An arginine stood out on the helical face of the target, a Roadblock/LAMTOR2 domain-containing protein from Archaea, placing a positive charge beside a stretch of leucine, valine and isoleucine. The binder was an antibody Fv. Every structure and binding outcome described here was computed, and none was measured.

Target sequence: MQPALEGVIATAKKCAPSIHAIFIIDSAGSVSATSDPAPIPISDLSFLSSLMLIAQHIASGFKLGNVNHMFLEGKEKSMILIKATDKNSIVAVIENSMPTPPALVSLRIIVEHLKKLEELTGESQTIP

Starting design: VH: QVQLQETGGGLVQPGGSMKISCVTSGFTSDFLWPSWVRQSPGKGLEWVAEILKFGPIVTTYYAPSVKGRFTVSRDDSQNMVYLQMNNLRAEDTGIYYCAQNSMDRDAFDYWGQGTTVTVSS VL: DIVLTQTPLTLPVSPGQRATISCRASQSVQFIGTSFLNWYQQKPGQPPKLLVHAASSLHSGVPARFSGSGSGTDFTLTIHPVEPEDFATYYCQQEDISPSTFGGGTKLEIK

Predicted starting complex, target first:
């Protein structure tokens, strides 16, 4: 599972140069796969999991419905947090100076891969 | 320039099987992936199947109307994609297009001329 | 599955006029602010030809008289002014949620 997901993430960065980093995190905030061994501490990723819980609480109070994603727009980079499945979320850091559409396609593909892998109970490839 | 060419269509009886093929110059890129789209006489377009290679994972997708009966596959060494169609029904009759989806547009920007499949007694 | 409903089924117009074709999705086809809704033109005996992707992005080589608009569930293809070569069938298509689906088509006819 993890090596195959890291291959998918590496391809996503290759196909979408605006992607600075991608992390796949579980519901407890643990990293399942990452594109970047760079200096983002694991504890900072745990805070993002807590942020998603807080966001859902606030959304419930304002009757927004379930939070599907969060977009944090900075001046230099943006961060997208996506609830891909009940078990897994995607955190993507995007360079604002570069074209965004390939990044969105790559992220959508990763979401679909995660959904399909969970349906297949661990199969990393789909056989017809 | 991408070129797509379908072959293998023809007449088949209900319950029969047929394999159609597409040769393309675009299958070697992770940015581009082939799909099958069909069109019935006098009806609209229907996406049928898609085979995506993204990193180490090859994933196939099927329309509900063909899932379990059709199998899409690829041979990258020959730039071929195949559609094996089993247990064919009259409603499977139509023109089958090989089309290329692209990552930067997420749309079918190149199409073959199509091959006709007729399911009739 | 996402159902795409096109209206009208047939649209008679005269050359020089404006043609407006509607596509309504049964649920949103938007992923993180981008609507993955495409438009195709098909003439008899030919495969479809891409006109618009991502709701409003004109494909290379398509004349500027074509434009797409809308987001979420409601989308429009506009042709202004209609030229004689534009009489054809037009299809919308969504790529947001598997399976990908097409609208039923709108035939643009000379009035």
């Amino acid at each position: 599972m993890q090596p195959a997901l890291e291959g998918v993430i590496a391809t996503a960065k290759k196909c979408a140069p605006s992607i600075h980093a991608i992390f796949i995190i579980d519901s407890a905030g643990s990293v399942s796969a990452t594109s970047d061994p760079a200096p983002i501490p694991i504890s900072d990723l745990s805070f993002l999991s807590s942020l998603m819980l807080i966001a859902q609480h606030i959304a419930s109070g304002f009757k927004l419905g379930n939070v599907n994603h969060m977009f944090l727009e900075g001046k230099e980079k943006s961060m997208i947090l996506i609830k891909a499945t009940d078990k897994n979320s995607i955190v993507a850091v995007i360079e604002n100076s570069m074209p965004t559409p390939p990044a969105l396609v790559s992220l959508r593909i990763i979401v679909e891969h995660l959904k399909k892998l969970e349906e297949l109970t661990g199969e990393s490839q789909t056989i017809p | 320039q991408v070129q797509l060419q379908e072959t293998g269509g023809g007449l088949v009886q209900p319950g029969g099987s047929m394999k159609i093929s597409c040769v393309t110059s675009g299958f070697t890129s992770d940015f581009l992936w082939p799909s099958w789209v069909r069109q019935s006489p006098g009806k609209g377009l229907e996406w049928v199947a898609e085979i995506l290679k993204f990193g180490p994972i090859v994933t196939t997708y099927y329309a509900p109307s063909v899932k379990g009966r059709f199998t899409v596959s690829r041979d990258d060494s020959q730039n071929m994609v195949y559609l094996q169609m089993n247990n064919l029904r009259a409603e499977d009759t139509g023109i089958y297009y090989c089309a290329q989806n692209s990552m930067d547009r997420d749309a079918f920007d190149y199409w073959g001329q199509g091959t006709t499949v007729t399911v009739s007694s | 599955d996402i159902v795409l409903t096109q209206t009208p089924l047939t649209l008679p117009v005269s050359p020089g006029q404006r043609a407006t074709i509607s596509c309504r999705a049964s649920q949103s086809v938007q992923f993180i602010g981008t609507s993955f809704l495409n438009w195709y033109q098909q003439k008899p005996g030919q495969p479809p030809k891409l006109l618009v992707h991502a709701a409003s992005s004109l494909h290379s080589g398509v004349p500027a008289r074509f434009s797409g608009s809308g987001s979420g569930t409601d989308f429009t293809l506009t042709i202004h002014p209609v030229e004689p070569e534009d009489f054809a069938t037009y299809y919308c298509q969504q790529e947001d949620i598997s399976p990908s689906t097409f609208g039923g088509g709108t035939k643009l006819e000379i009035k």

Numbering is sequential along each chain. Binder residues are marked HC (heavy chain) or LC (light chain), and unmarked residues belong to the target. At the start, the arginine, R108, formed a salt bridge with HC D106, while HC F54 lay against V8, T11, A12 and I109. Each round mutated the best design so far, the incumbent.

In round 1, LC F31S was predicted to be deleterious. This CDR-L1 phenylalanine had rested against L104 and R108, and the serine variant could not be placed reliably on the target. A small polar side chain probably could not cover the leucine and the arginine's aliphatic stem as the ring had.

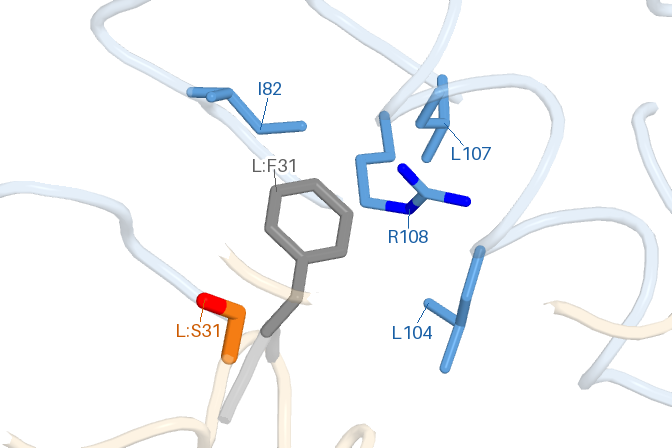
LC F31S overlaid on the earlier pose, with the old side chain in gray, the new one in orange, and target I82, L104, L107 and R108 in blue. The close-ups each come from a single predicted structure, whose polar contacts are dashed; the text goes by what most predictions agree on, which may be fewer bonds.

Round 2, HC L52N + LC F36R, was also predicted to be deleterious. HC L52 had only grazed I109 and H113, whereas LC F36 had packed against V105. No dependable binding mode emerged. Both mutations put polar groups near nonpolar surface, and the new arginine may also have been repelled by R108.

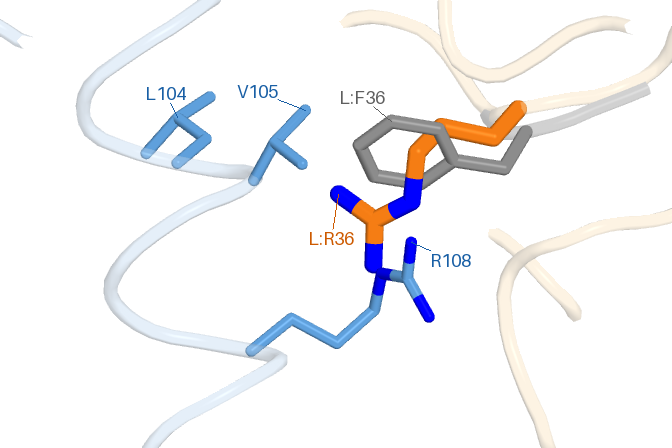
LC F36R on the earlier pose, beside target L104, V105 and R108.

The prediction for HC F31G + LC F36Y in round 3 was deleterious. The two phenylalanines had touched C15 and V105, respectively, and the variant's placement was uncertain. Glycine removed a ring and tyrosine added a hydroxyl that might have been costly to bury, so either could have been responsible.

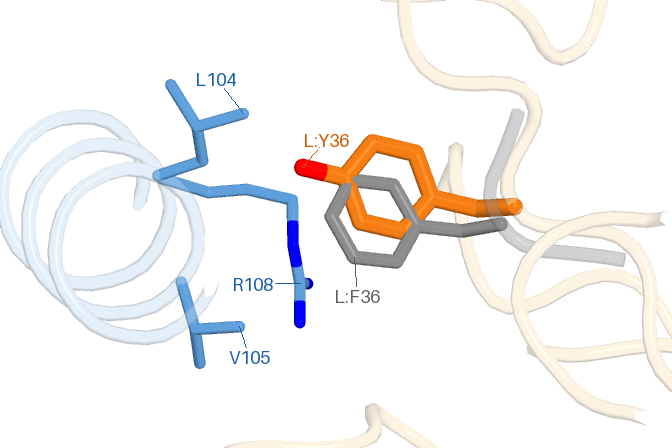
LC F36Y superimposed on the earlier pose, near target L104, V105 and R108.

Round 4 combined HC I57F+N101P+R105Y+D106M and was predicted to be deleterious. HC I57 had contacted V8 and H113, and HC D106 had met V105 and R108, while the other two positions had no steady contact. The variant had no trustworthy pose. Methionine could not preserve the salt bridge, although the bulkier phenylalanine or a reshaped CDR-H3 might have mattered as much.

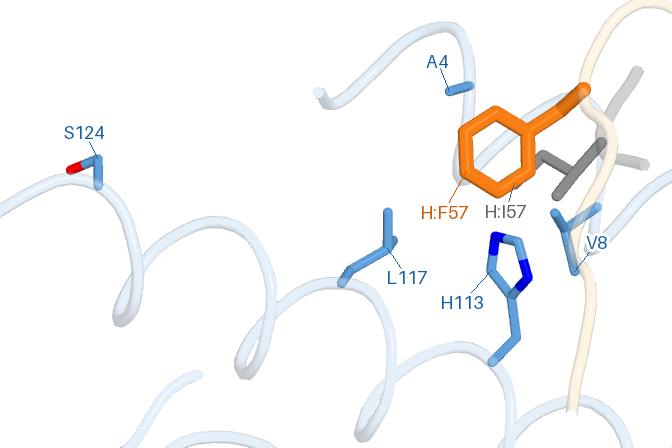
HC I57F with target A4, V8, H113 and L117.

On its own, HC F54L was predicted to be deleterious in round 5. The CDR-H2 ring had spanned V8, T11 and A12 on one helix and I109 on another. With leucine, the complex could not be modelled confidently, suggesting that this position needed the ring's size or flatness as well as hydrophobicity.

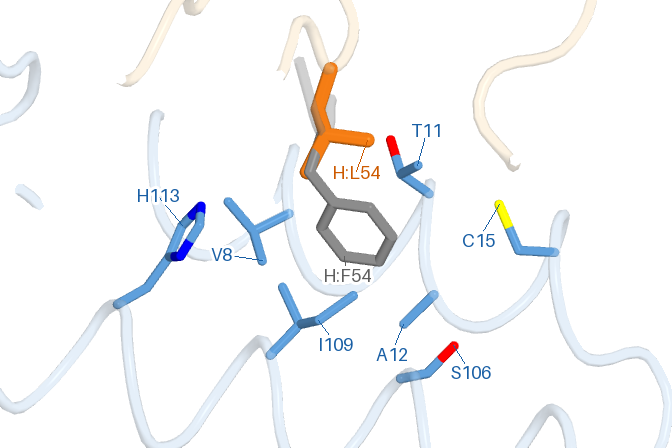
HC F54L on the earlier pose, among target V8, T11, A12 and I109.

Round 6, HC D106E, was predicted to be neutral and was not kept. Glutamate retained both the V105 contact and the R108 salt bridge, so the site apparently accommodated an extra methylene without profiting from it. Elsewhere, LC F31 reached H69 and LC I32 lost I82.

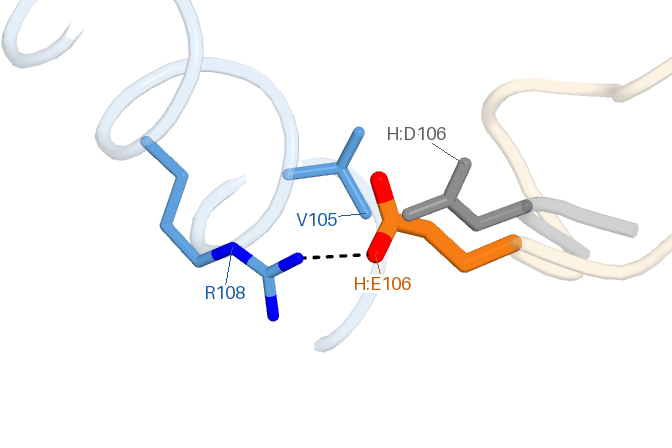
HC D106E beside target V105 and R108.

In round 7, HC W33F+T59P+D104N + LC D96S gave a deleterious prediction. HC W33 had lain against I109 and HC T59 against K116, while HC D104 and LC D96 had only brushed P102 and R108. No reliable pose remained. A smaller ring or a proline constraining CDR-H2 could explain this, but neither was tested alone.

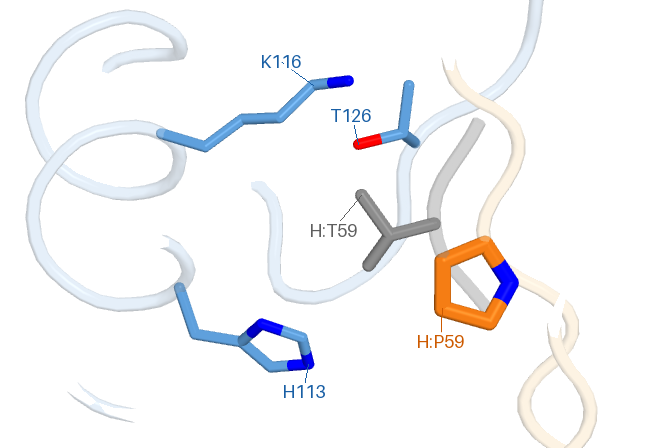
HC T59P overlaid on the earlier pose, with target H113, K116 and T126.

HC I57L, in round 8, was predicted to be strongly beneficial and became the incumbent. Isoleucine had touched V8 and H113, whereas leucine kept only H113. However, HC F54 gained C15 and S106, and HC T59 exchanged packing against K116 for a hydrogen bond. HC G55 lost its backbone hydrogen bond to T11, and HC M103 lost S106. Moving the side chain's branch point away from the backbone may have let the loop seat its phenylalanine more fully between the helices.

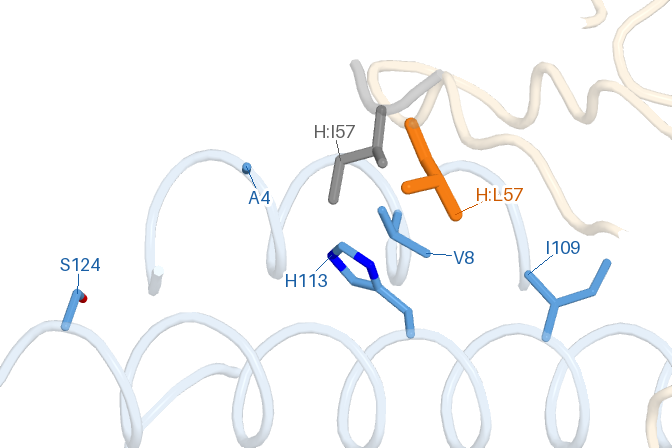
HC I57L among target A4, V8, I109 and H113.

Round 9 repeated HC F54L on the new incumbent, where it was predicted to be strongly deleterious. The ring had by then contacted V8, T11, A12, C15, S106 and I109, and leucine again left the binding mode unresolved. Two isolated tests thus suggested that the ring anchored the interface.

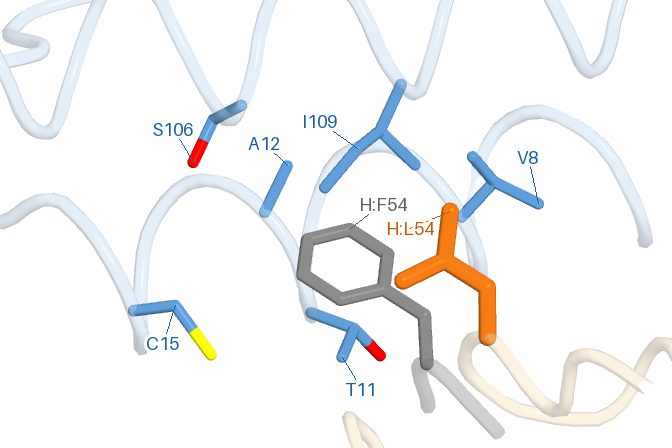
HC F54L with target V8, T11, A12, C15, S106 and I109.

For round 10, HC F31Y+F54L+L57V + LC D96E, the prediction was strongly deleterious. The mutations altered the anchor, HC F31 against C15, HC L57 against H113, and LC D96 at the edge of R108. The variant could not be positioned with confidence. Given round 9, HC F54L was probably sufficient, so little could be learned about the others.

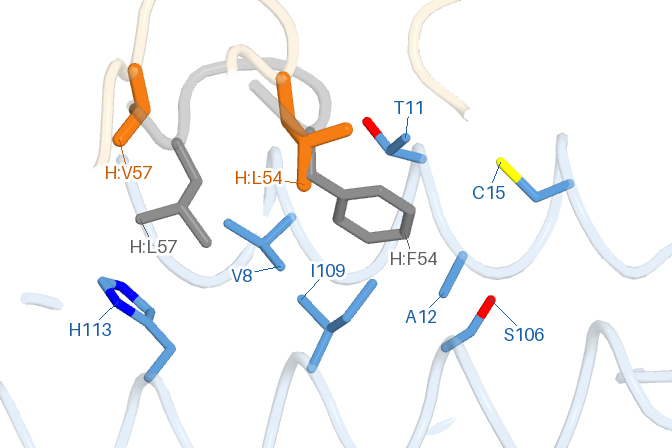
HC F54L+L57V on the earlier pose, near target V8, C15, I109 and H113.

Round 11, HC D30N+F54T+G55D + LC D96S, was likewise predicted to be strongly deleterious. HC D30 had packed against T11, while HC G55 and LC D96 had only skimmed T11 and R108. No convincing complex resulted. Threonine seemed too small and polar to replace the anchoring ring, although the other mutations may have contributed.

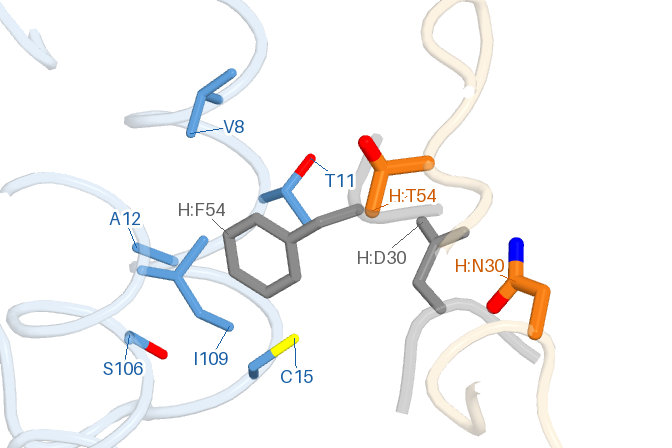
HC D30N+F54T superimposed on the earlier pose, with target V8, T11, C15 and I109.

HC D106S was predicted to be neutral in round 12, and the incumbent stayed. Serine gave up the V105 contact and replaced the R108 salt bridge with a hydrogen bond. HC W33 picked up V105, while HC D30 lost T11. A polar partner for the arginine apparently sufficed here, even without a charge.

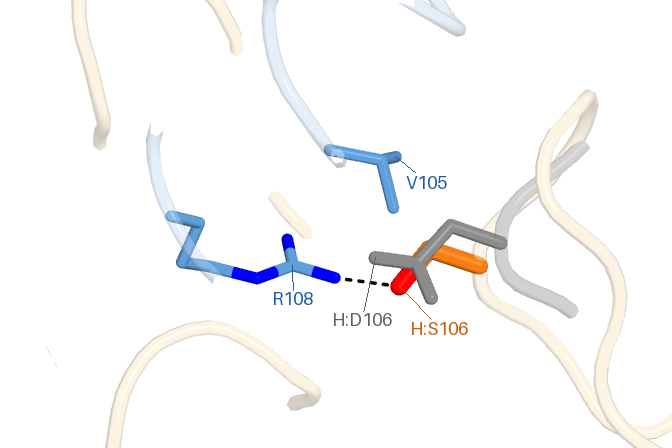
HC D106S next to target V105 and R108.

In round 13, HC D30S+D104P was predicted to be deleterious. Serine retained only a faint contact with T11. Proline packed against P102, where the aspartate had merely brushed P101 and P102, but HC M103 lost P102. LC F36 gained R108. These modest exchanges did not clearly explain the result.

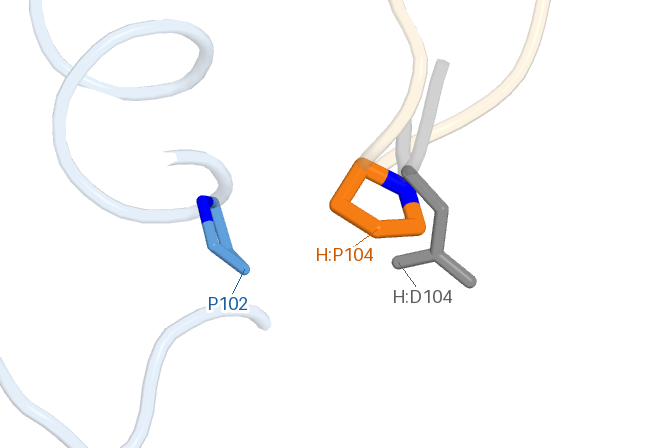
HC D104P beside target P102.

Round 14 introduced LC F36L+S98G, which was predicted to be beneficial and was carried forward. Leucine lay against R108, whereas the incumbent's phenylalanine had touched L104. Neither residue at LC position 98 made a steady contact. LC I97 gained R108, HC W33 gained V105, and HC D30 traded T11 for a salt bridge with K14, although LC E95 lost its backbone hydrogen bond to R108. Better packing around the arginine's stem or a more flexible CDR-L3 might have helped, but the two mutations were not separated.

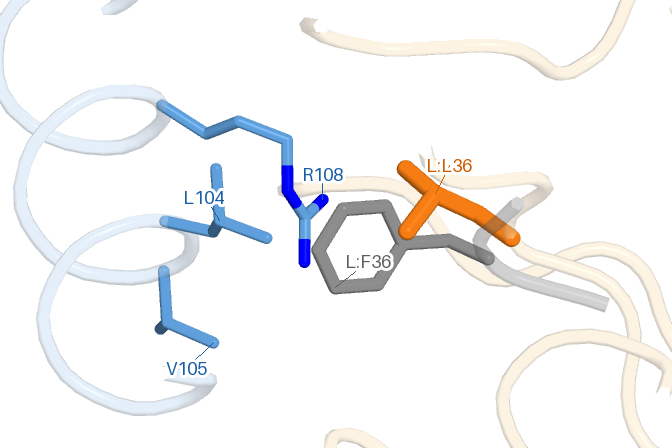
LC F36L with target L104, V105 and R108.

HC P34T+R105P+D106S + LC E95D earned a beneficial prediction in round 15 and became the incumbent. LC E95 had scarcely reached R108, but LC D95 formed both a salt bridge and a backbone hydrogen bond with it. HC S106 hydrogen-bonded to R108, relinquishing the earlier salt bridge and V105 contact. The arginine's charged partner had therefore switched chains.

HC positions 34 and 105 made no steady contact before or after. HC D104 gained P101 and P102, LC F31 gained V111, and HC P56 lost V8. Since HC D106S alone had been neutral earlier, the benefit plausibly involved the new salt bridge, altered loop shape, or both.

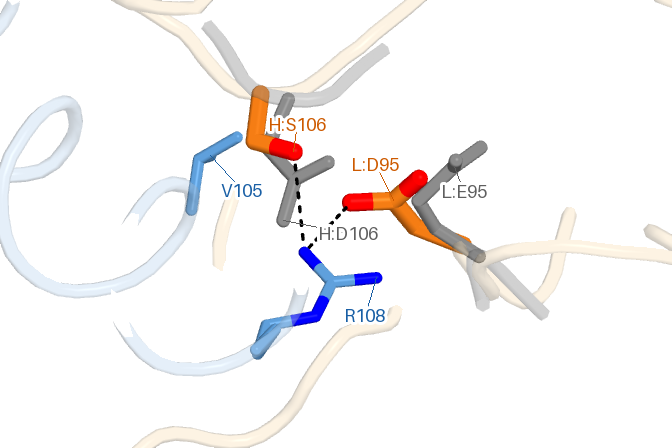
HC D106S + LC E95D around target V105 and R108.

Round 16, HC F31Y+L52V+L57E + LC I97M, was predicted to be deleterious. Tyrosine loosened the contact with V105, and valine loosened that with I109. Glutamate touched V8 and H113 in place of leucine's P3 and H113, while methionine kept R108, I109 and E112. HC T59 gained packing against K116, but LC D96 came close to the similarly charged E112. Thinner packing, an acid beside V8 and charge repulsion were all plausible costs.

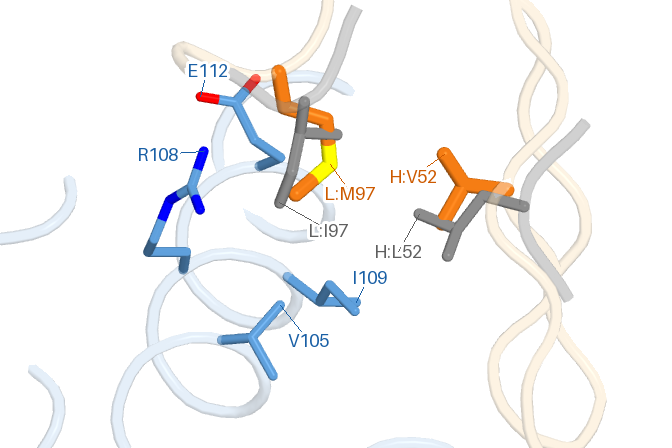
HC L52V + LC I97M with target V105, R108, I109 and E112.

In round 17, LC F31I+I32N was predicted to be strongly deleterious. LC F31 had covered L104, L107, R108 and V111, and LC I32 had reached L104 and the strand residues H69, I80 and I82. The variant had no reliable placement. Removing the ring and making its neighbour polar probably disrupted this largely hydrophobic patch, though their separate effects were unknown.

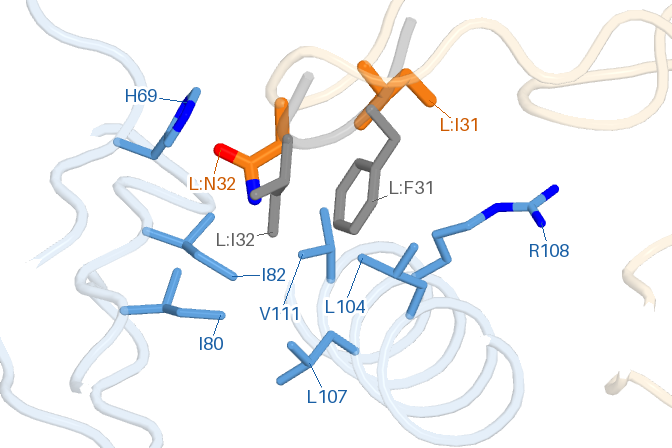
LC F31I+I32N on the earlier pose, among target H69, I80, I82, L104, L107, R108 and V111.

The best design overall came from round 15 and carried HC P34T+I57L+R105P+D106S + LC F36L+E95D+S98G. Together, these mutations were predicted to be strongly beneficial relative to the start, and the interface was modelled with confidence.

Final design: VH: QVQLQETGGGLVQPGGSMKISCVTSGFTSDFLWTSWVRQSPGKGLEWVAEILKFGPLVTTYYAPSVKGRFTVSRDDSQNMVYLQMNNLRAEDTGIYYCAQNSMDPSAFDYWGQGTTVTVSS VL: DIVLTQTPLTLPVSPGQRATISCRASQSVQFIGTSLLNWYQQKPGQPPKLLVHAASSLHSGVPARFSGSGSGTDFTLTIHPVEPEDFATYYCQQDDIGPSTFGGGTKLEIK

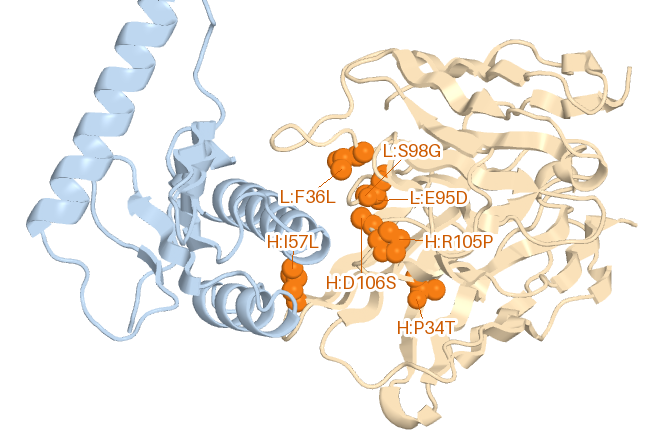
The whole final complex, with the target in pale blue, the binder in pale orange and side chains that differ from the start as orange spheres.

The predictions favored a binder that covered two hydrophobic patches and surrounded R108. Between the helices, they favored phenylalanine at HC 54, supported by leucine rather than isoleucine at HC 57. On the patch around L104, they favored phenylalanine at LC 31. Single mutations backed these three choices. Nonpolar LC I32 against the strands and HC F31, HC W33 and HC M103 around V105 completed the modelled surface, with less direct evidence.

At R108, the favored arrangement combined aliphatic packing from LC L36 and LC I97, an acid at LC 95 and a hydrogen-bonding side chain at HC 106, although these gains came only in combinations. HC D30 paired with K14, and HC Y61 hydrogen-bonded to K116.

The predictions argued most clearly against shrinking HC F54 or replacing LC F31 with a small polar residue. More tentatively, they disfavored polar or charged replacements at HC 52, HC 57, LC 32 and LC 36, and changes that brought an acid close to the target's E112.